Target ferredoxin sequence: MTYLVTESCIRCKYMDCIEVCPVDCFYVGENMLVIHPDECIDCGVCEPECPVEAIIPDTGGGDGEAKWLEINTKFAEIWPNITRKGEPPADGDDYKDETGKFDKYFSDKPGEGN

Starting minibinder sequence: SRMRLLRRVDRALEAIYNHSPAVERDFERLAEEIRAAGREGGDLEALLMEAIYKFLGLQARLLAEGDMEAYRTRQYIFKRTIRVFKRLR

Predicted complex (target, then binder):
């Protein structure tokens, strides 16, 4: 069981969640984060930290969880680990209420880890 | 000295668990003692992870008991503890 980063993170990337992850299981892409599902200890502390509610448990039973589990699993193996909050995108607030960000903006390129 | 530091971690965590009025001062003292030890490496990491798992156990118990106000109050303290402990790495 794990938590997952979903579409709302794209282009916002506030990174408050990183600061409260006790096992440092966040991995950073160009415009979003993912959680490594096998490293996550299912503690849930990160979920309320996200200003755009991008973080969900994998147990909700909806259709989106399987998609996001696949995305988080794939890119946690590719993107670098990030253990401390970096600089959020300067224009992140412009995208916090936007929908459909995956189809518009998702990038498979890595970000800068630490 | 490692065992002395572990005992001080246990005392601070007990004060947080017991909802002590002095919890913020006890936490600040713990953070300063860990910083003063000035250690890097696996022993400090093991200490921090032990403290984190104790907090998670307390949170799981409060959630199972249904005391949501106590759960939320200690969740706040737990998050600050994680942030401080991660900075000591």
């Amino acid at each position: 069981m794990t938590y997952l980063v979903t579409e709302s993170c794209i282009r916002c990337k506030y990174m408050d969640c990183i600061e409260v992850c006790p096992v440092d299981c966040f991995y950073v892409g160009e415009n979003m984060l993912v959680i490594h599902p096998d490293e996550c200890i299912d503690c849930g502390v990160c979920e309320p930290e996200c200003p755009v509610e991008a973080i969900i448990p994998d147990t909700g039973g909806g259709d989106g969880e399987a998609k996001w589990l696949e995305i988080n699993t794939k890119f946690a193996e590719i993107w670098p680990n990030i253990t401390r909050k970096g600089e959020p995108p300067a224009d992140g607030d412009d995208y916090k209420d936007e929908t459909g960000k995956f189809d518009k903006y998702f990038s498979d390129k890595p970000g800068e880890g630490n | 000295s490692r065992m002395r530091l572990l005992r001080r971690v246990d005392r601070a965590l007990e004060a947080i668990y017991n909802h002590s009025p002095a919890v913020e001062r006890d936490f600040e003292r713990l953070a300063e003692e860990i910083r003063a030890a000035g250690r890097e490496g696996g022993d400090l990491e093991a200490l921090l992870m032990e403290a984190i798992y104790k907090f998670l156990g307390l949170q799981a118990r409060l959630l199972a008991e249904g005391d949501m106000e106590a759960y939320r109050t200690r969740q706040y303290i737990f998050k600050r503890t994680i942030r401080v402990f991660k900075r000591l790495r």

The site on ferredoxin combined a nonpolar patch (Val20, Pro22, Cys43 and Val45) with exposed loop backbone and the acidic Asp24 and Glu49. The 89-residue binder covered the patch with its third and fourth helices, while its Lys79, Arg83, Lys86 and Arg89 paired with the two acids. All structures and binding outcomes here were computed, and none came from an assay.

Each candidate made one edit to the incumbent, the best binder up to that point.

## Candidate 1: Ile52

With tyrosine in place of Ile52, predicted binding was reduced. The isoleucine, on helix 3, had rested against target Pro22, whereas the variant could not be placed with confidence. A bulky ring may have been too much for this space.

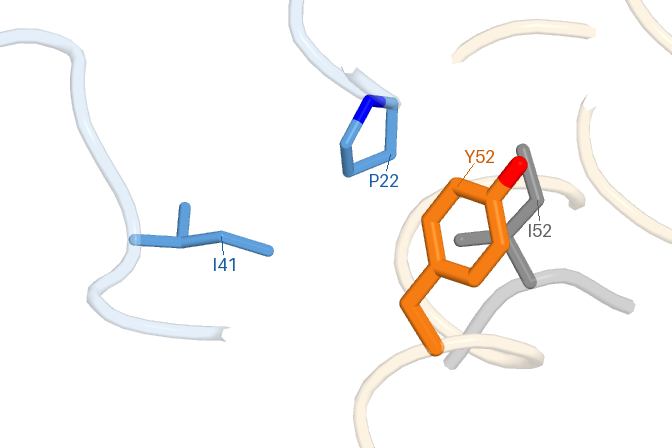
Tyrosine (orange) in place of Ile52 (gray), with target Pro22 and Ile41 (blue). Throughout, dashed lines are the polar contacts of just the one model drawn; the description keeps to bonds found in a majority of the models.

## Candidate 2: Gln75

Isoleucine in place of Gln75 scored below the incumbent. This helix 4 glutamine had only grazed target Val45, and the variant had no reliable pose, so the contacts left the loss unexplained.

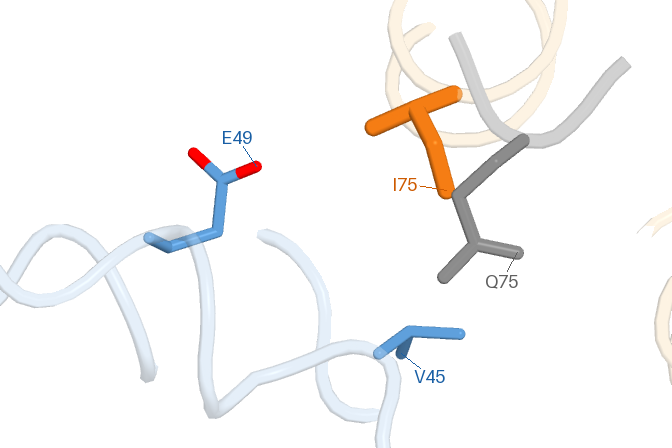
Isoleucine in place of Gln75, with target Val45 and Glu49.

## Candidate 3: Lys79

Leucine in place of Lys79 was predicted to bind worse. From helix 4, the lysine had touched target Val20 and formed a salt bridge with target Glu49. No dependable complex emerged to show whether leucine's branched shape or its nonpolar character mattered.

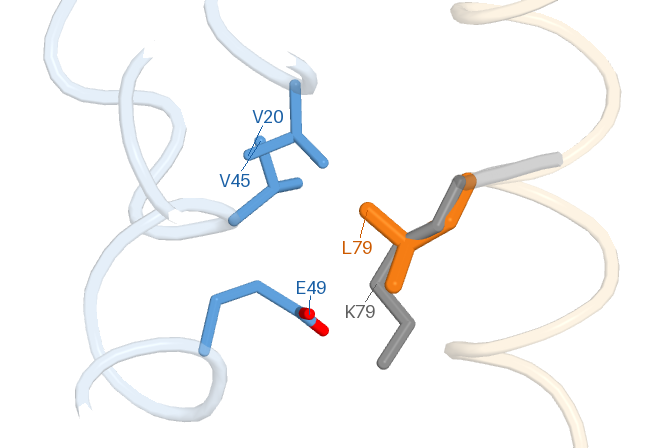
Leucine in place of Lys79, with target Val20, Val45 and Glu49.

## Candidate 4: Lys86

Predicted binding was weaker with asparagine in place of Lys86. This helix 4 lysine had hydrogen-bonded to the target backbone at Ile18, Cys21 and Thr83 and paired with target Asp24. The variant's placement was uncertain, but a short, neutral amide probably lacked the reach and charge to do the same.

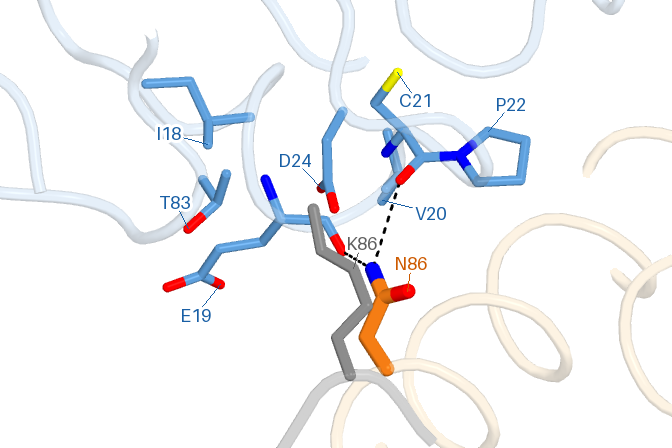
Asparagine in place of Lys86, with target Ile18, Cys21, Asp24 and Thr83.

## Candidate 5: Arg89

Tyrosine in place of Arg89 reduced predicted binding. The arginine, at the binder's tail, had made a salt bridge with target Asp24. The variant gave no trustworthy pose, plausibly because an uncharged ring could not replace that attraction.

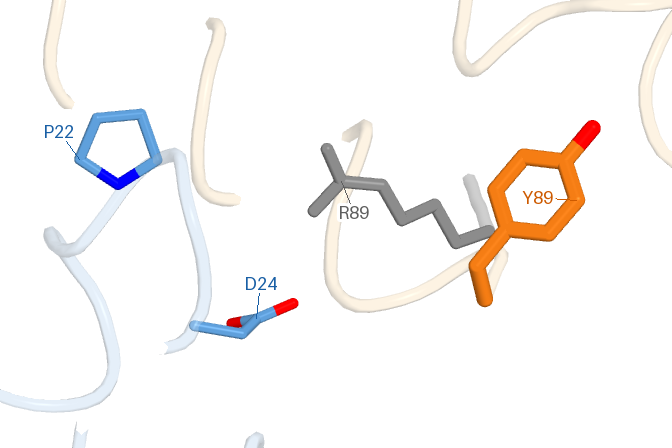
Tyrosine in place of Arg89, overlaid on the earlier design's pose, with target Pro22 and Asp24.

## Candidate 6: Lys86

Arginine in place of Lys86 scored below the starting design, which remained the incumbent. The charge suited to target Asp24 was preserved, yet the binder found no convincing position. Arginine's broad, flat tip may have fitted the target's backbone carbonyls less well than lysine's compact ammonium group.

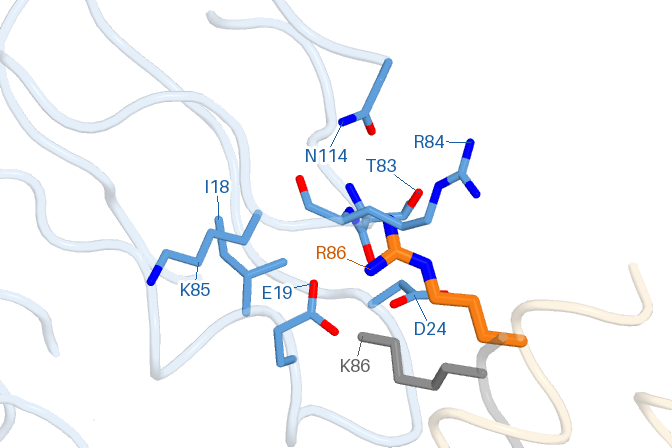
Arginine in place of Lys86, overlaid on the earlier design's pose, with target Ile18, Asp24 and Thr83.

## Candidate 7: Arg74

With tyrosine in place of Arg74, predicted binding was greatly improved, and this candidate became the incumbent. The arginine, on helix 4, had made no lasting target contact, whereas tyrosine hydrogen-bonded to the backbone of target Cys43. Binder Gln59 also settled against that cysteine and bonded to the target backbone at Asp42 and Cys43, although binder Arg83 left target Val20. Together, the new bonds probably secured this target loop.

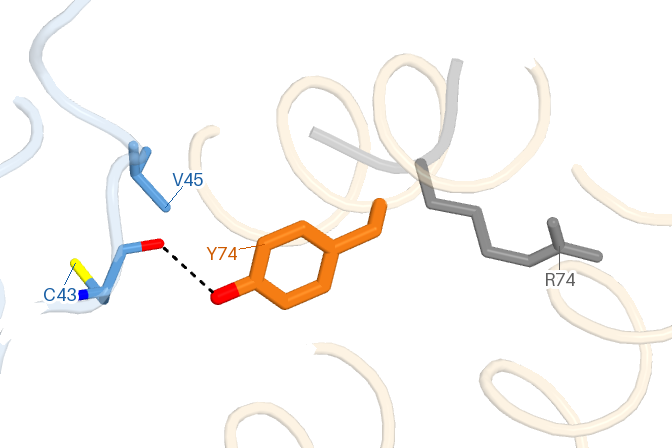
Tyrosine in place of Arg74, with the old binder overlaid on the new pose beside target Cys43 and Val45.

## Candidate 8: Ile82

Methionine in place of Ile82 was predicted to bind far worse. Isoleucine had spanned target Val20 and Pro22 from helix 4. Methionine kept only Pro22, though binder Phe78 gained contact with target Cys43. The flexible chain seemed a poorer match for the patch.

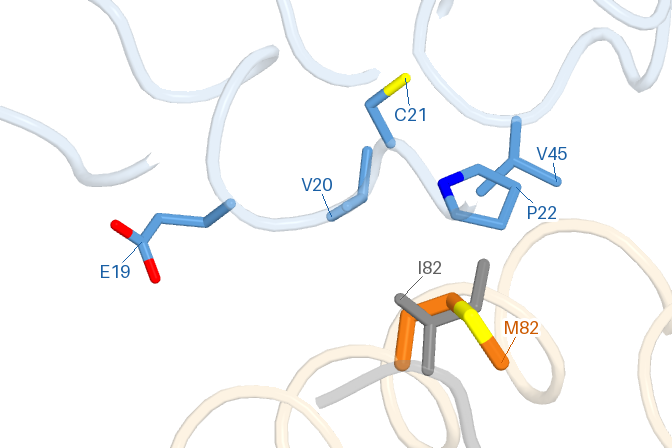
Methionine in place of Ile82, with target Val20 and Pro22.

## Candidate 9: Ile52

Threonine in place of Ile52 scored far above the incumbent and was carried forward with Tyr74. Isoleucine had by now touched target Pro22 and Ile41, and threonine retained only Pro22. However, binder Leu48, Met49 and Tyr74 gained contacts with target Pro22, Val23 and Val45, respectively. A smaller side chain may have let its neighbours approach more closely.

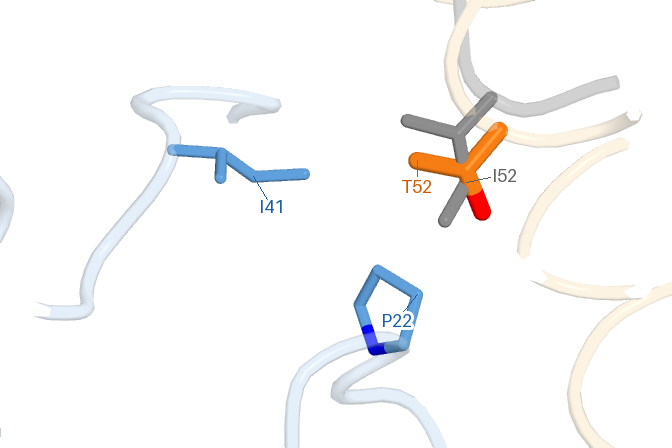
Threonine in place of Ile52, with target Pro22 and Ile41.

## Candidate 10: Ile82

Predicted binding was much weaker with leucine in place of Ile82. Both isomers contacted target Val20 and Pro22, but binder Leu48 and Phe78 lost that proline, while binder Lys86 picked up target Glu19. Moving the branch point apparently disturbed the surrounding fit.

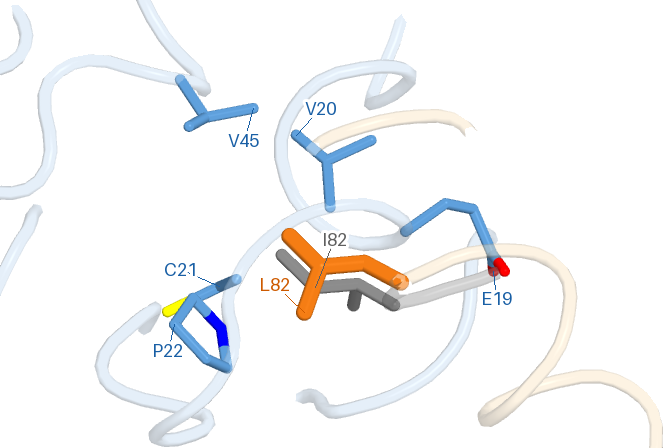
Leucine in place of Ile82, with target Glu19, Val20 and Pro22.

## Candidate 11: Leu48

Lysine in place of Leu48 sharply reduced predicted binding. The leucine, on helix 3, had lain against target Pro22, and the variant could not be positioned reliably. A charge was probably costly beside that nonpolar ring, even on an acidic target.

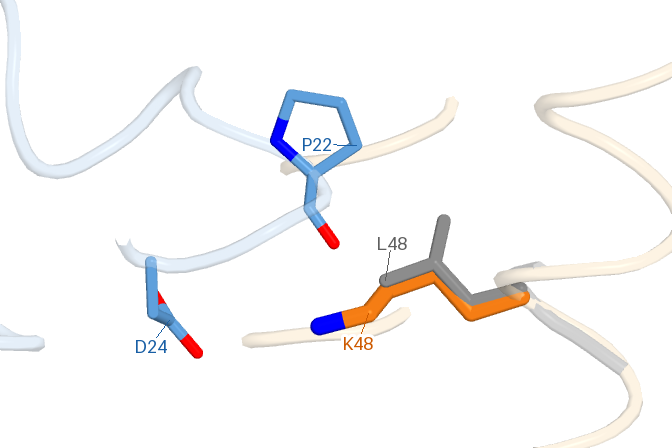
Lysine in place of Leu48, overlaid on the earlier design's pose, with target Pro22 and Asp24.

## Candidate 12: Arg83

Histidine in place of Arg83 was predicted to bind worse. From helix 4, arginine had touched target Val20 and formed a salt bridge with target Glu49. Histidine held neither, presumably because it is shorter and mostly neutral. Binder Tyr74 also lost target Val45, and binder Lys86 lost its bond to target Thr83.

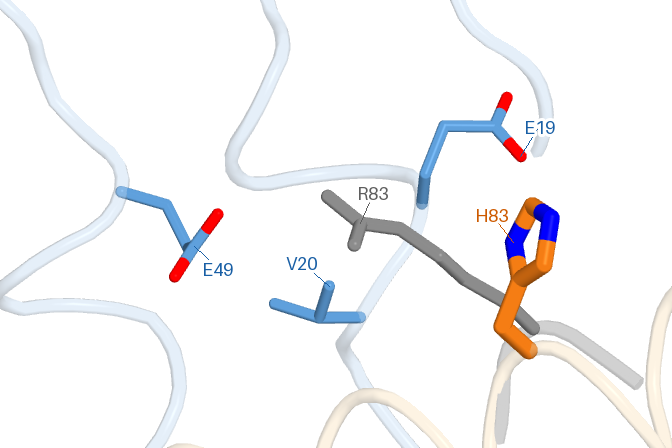
Histidine in place of Arg83, with target Glu19, Val20 and Glu49.

## Candidate 13: Phe78

Methionine in place of Phe78 left predicted binding essentially unchanged, and the incumbent stayed. This helix 4 position kept target Val45 and exchanged target Pro22 for Cys43, suggesting that either nonpolar side chain covered the patch adequately.

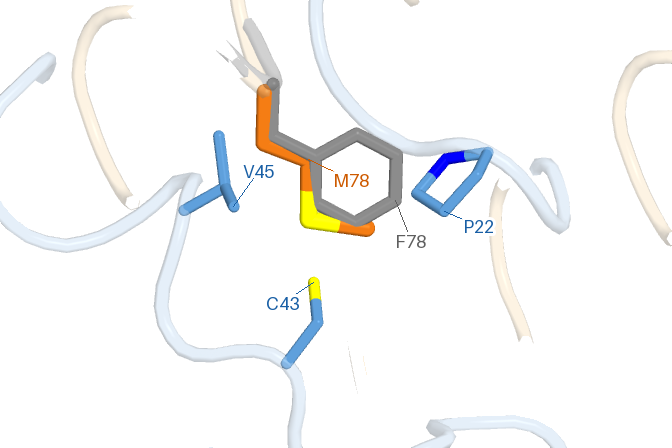
Methionine in place of Phe78, with target Pro22, Cys43 and Val45.

## Candidate 14: Lys79

With alanine in place of Lys79, predicted binding was stronger, and the edit joined Thr52 and Tyr74 in the incumbent. Alanine still touched target Val20 but gave up target Glu49, so that salt bridge was dispensable here. The contacts did not explain the gain. Small size may have distinguished alanine from leucine, although leucine was tried in a different background.

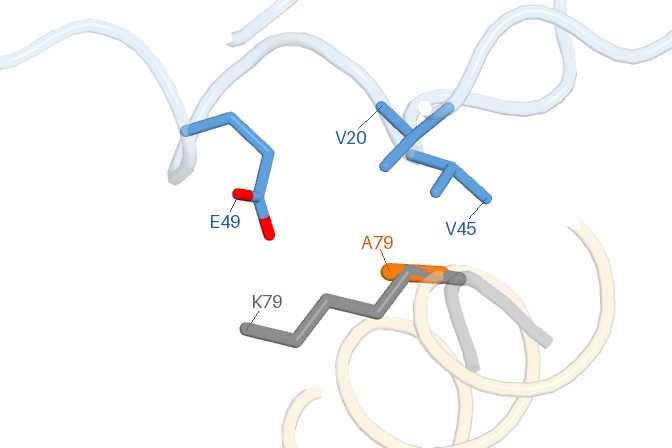
Alanine in place of Lys79, with target Val20, Val45 and Glu49.

## Candidate 15: Ile82

Tyrosine in place of Ile82 scored far below the incumbent. It kept target Val20 and Pro22, added target Glu19 and Cys21, and hydrogen-bonded to the Cys21 backbone. Binder Gln75 and Lys86 also reached target Glu47 and Arg84, respectively. Yet Lys86 lost its own bond to Cys21, and binder Leu48 and Met49 parted from target Pro22 and Val23. The ring seemed to gain contacts at its neighbours' expense.

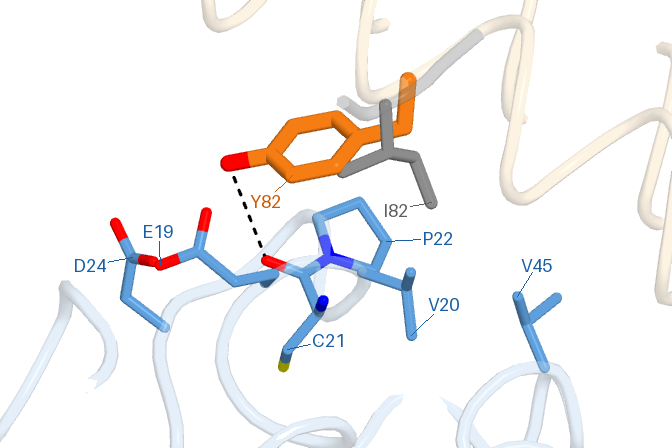
Tyrosine in place of Ile82, with target Glu19, Val20, Cys21 and Pro22.

## Candidate 16: Gln59

Arginine in place of Gln59 scored about level with the incumbent and was not kept. On helix 3, it preserved glutamine's bonds to the target backbone at Asp42 and Cys43, adding a salt bridge with Asp42 and a hydrogen bond to target Tyr3. The cost of ordering and desolvating arginine may have offset these additions.

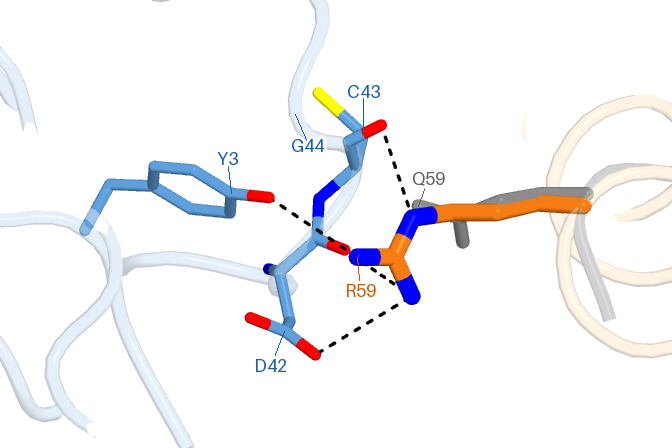
Arginine in place of Gln59, with target Tyr3, Asp42 and Cys43.

## Candidate 17: Lys86

Tyrosine in place of Lys86 made predicted binding much weaker. The ring lay against target Glu19 and Cys21 and hydrogen-bonded to target Asp24 and the Cys21 backbone. The salt bridge and the bonds to target Ile18, Thr83 and Arg84 disappeared, and binder Leu48 left target Pro22. A neutral hydroxyl apparently could not sustain lysine's network.

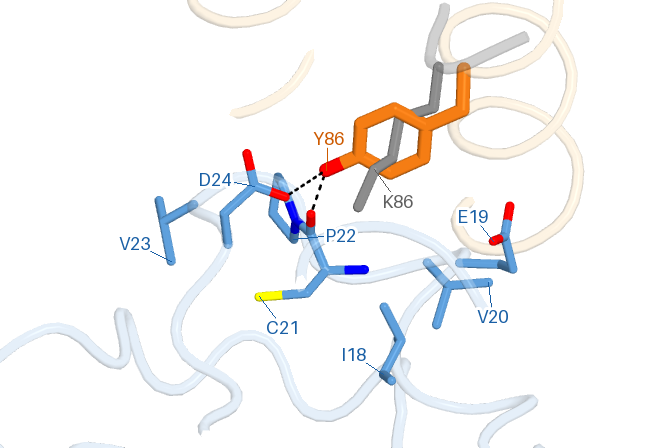
Tyrosine in place of Lys86, with target Ile18, Glu19, Cys21 and Asp24.

## The resulting design

The best design was candidate 14: SRMRLLRRVDRALEAIYNHSPAVERDFERLAEEIRAAGREGGDLEALLMEATYKFLGLQARLLAEGDMEAYRTYQYIFARTIRVFKRLR

It carried threonine in place of Ile52, tyrosine in place of Arg74 and alanine in place of Lys79. It was predicted to bind far better than the start, with a confidently modelled interface.

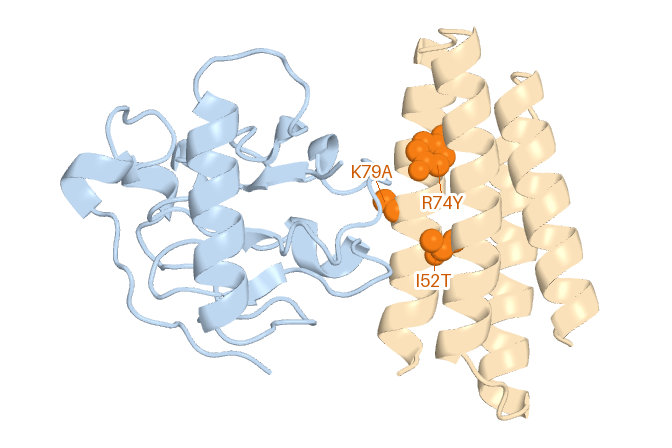
The final complex, with the target pale blue, the binder pale orange and the edited side chains Thr52, Tyr74 and Ala79 as orange spheres.

The predictions favored a close nonpolar fit over target Val20, Pro22 and Val45, supplied by the binder's Leu48, Ile82 and either phenylalanine or methionine at 78, alongside the small Thr52 and Ala79. They also favored hydrogen bonds to the target's Asp42 to Gly44 backbone, made by binder Tyr74, Gln75 and glutamine or arginine at 59. Positive charge suited particular places: binder Lys86 among backbone carbonyls and beside target Asp24, binder Arg89 at that same acid, and binder Arg83 at target Glu49.

On the binder, the predictions disfavored lysine at 48, tyrosine at 52, branched nonpolar replacements at 75 and 79, and every substitute tried for Ile82, Arg83, Lys86 or Arg89. Extra contacts at one position were no guarantee of stronger predicted binding, especially when neighbouring residues lost theirs.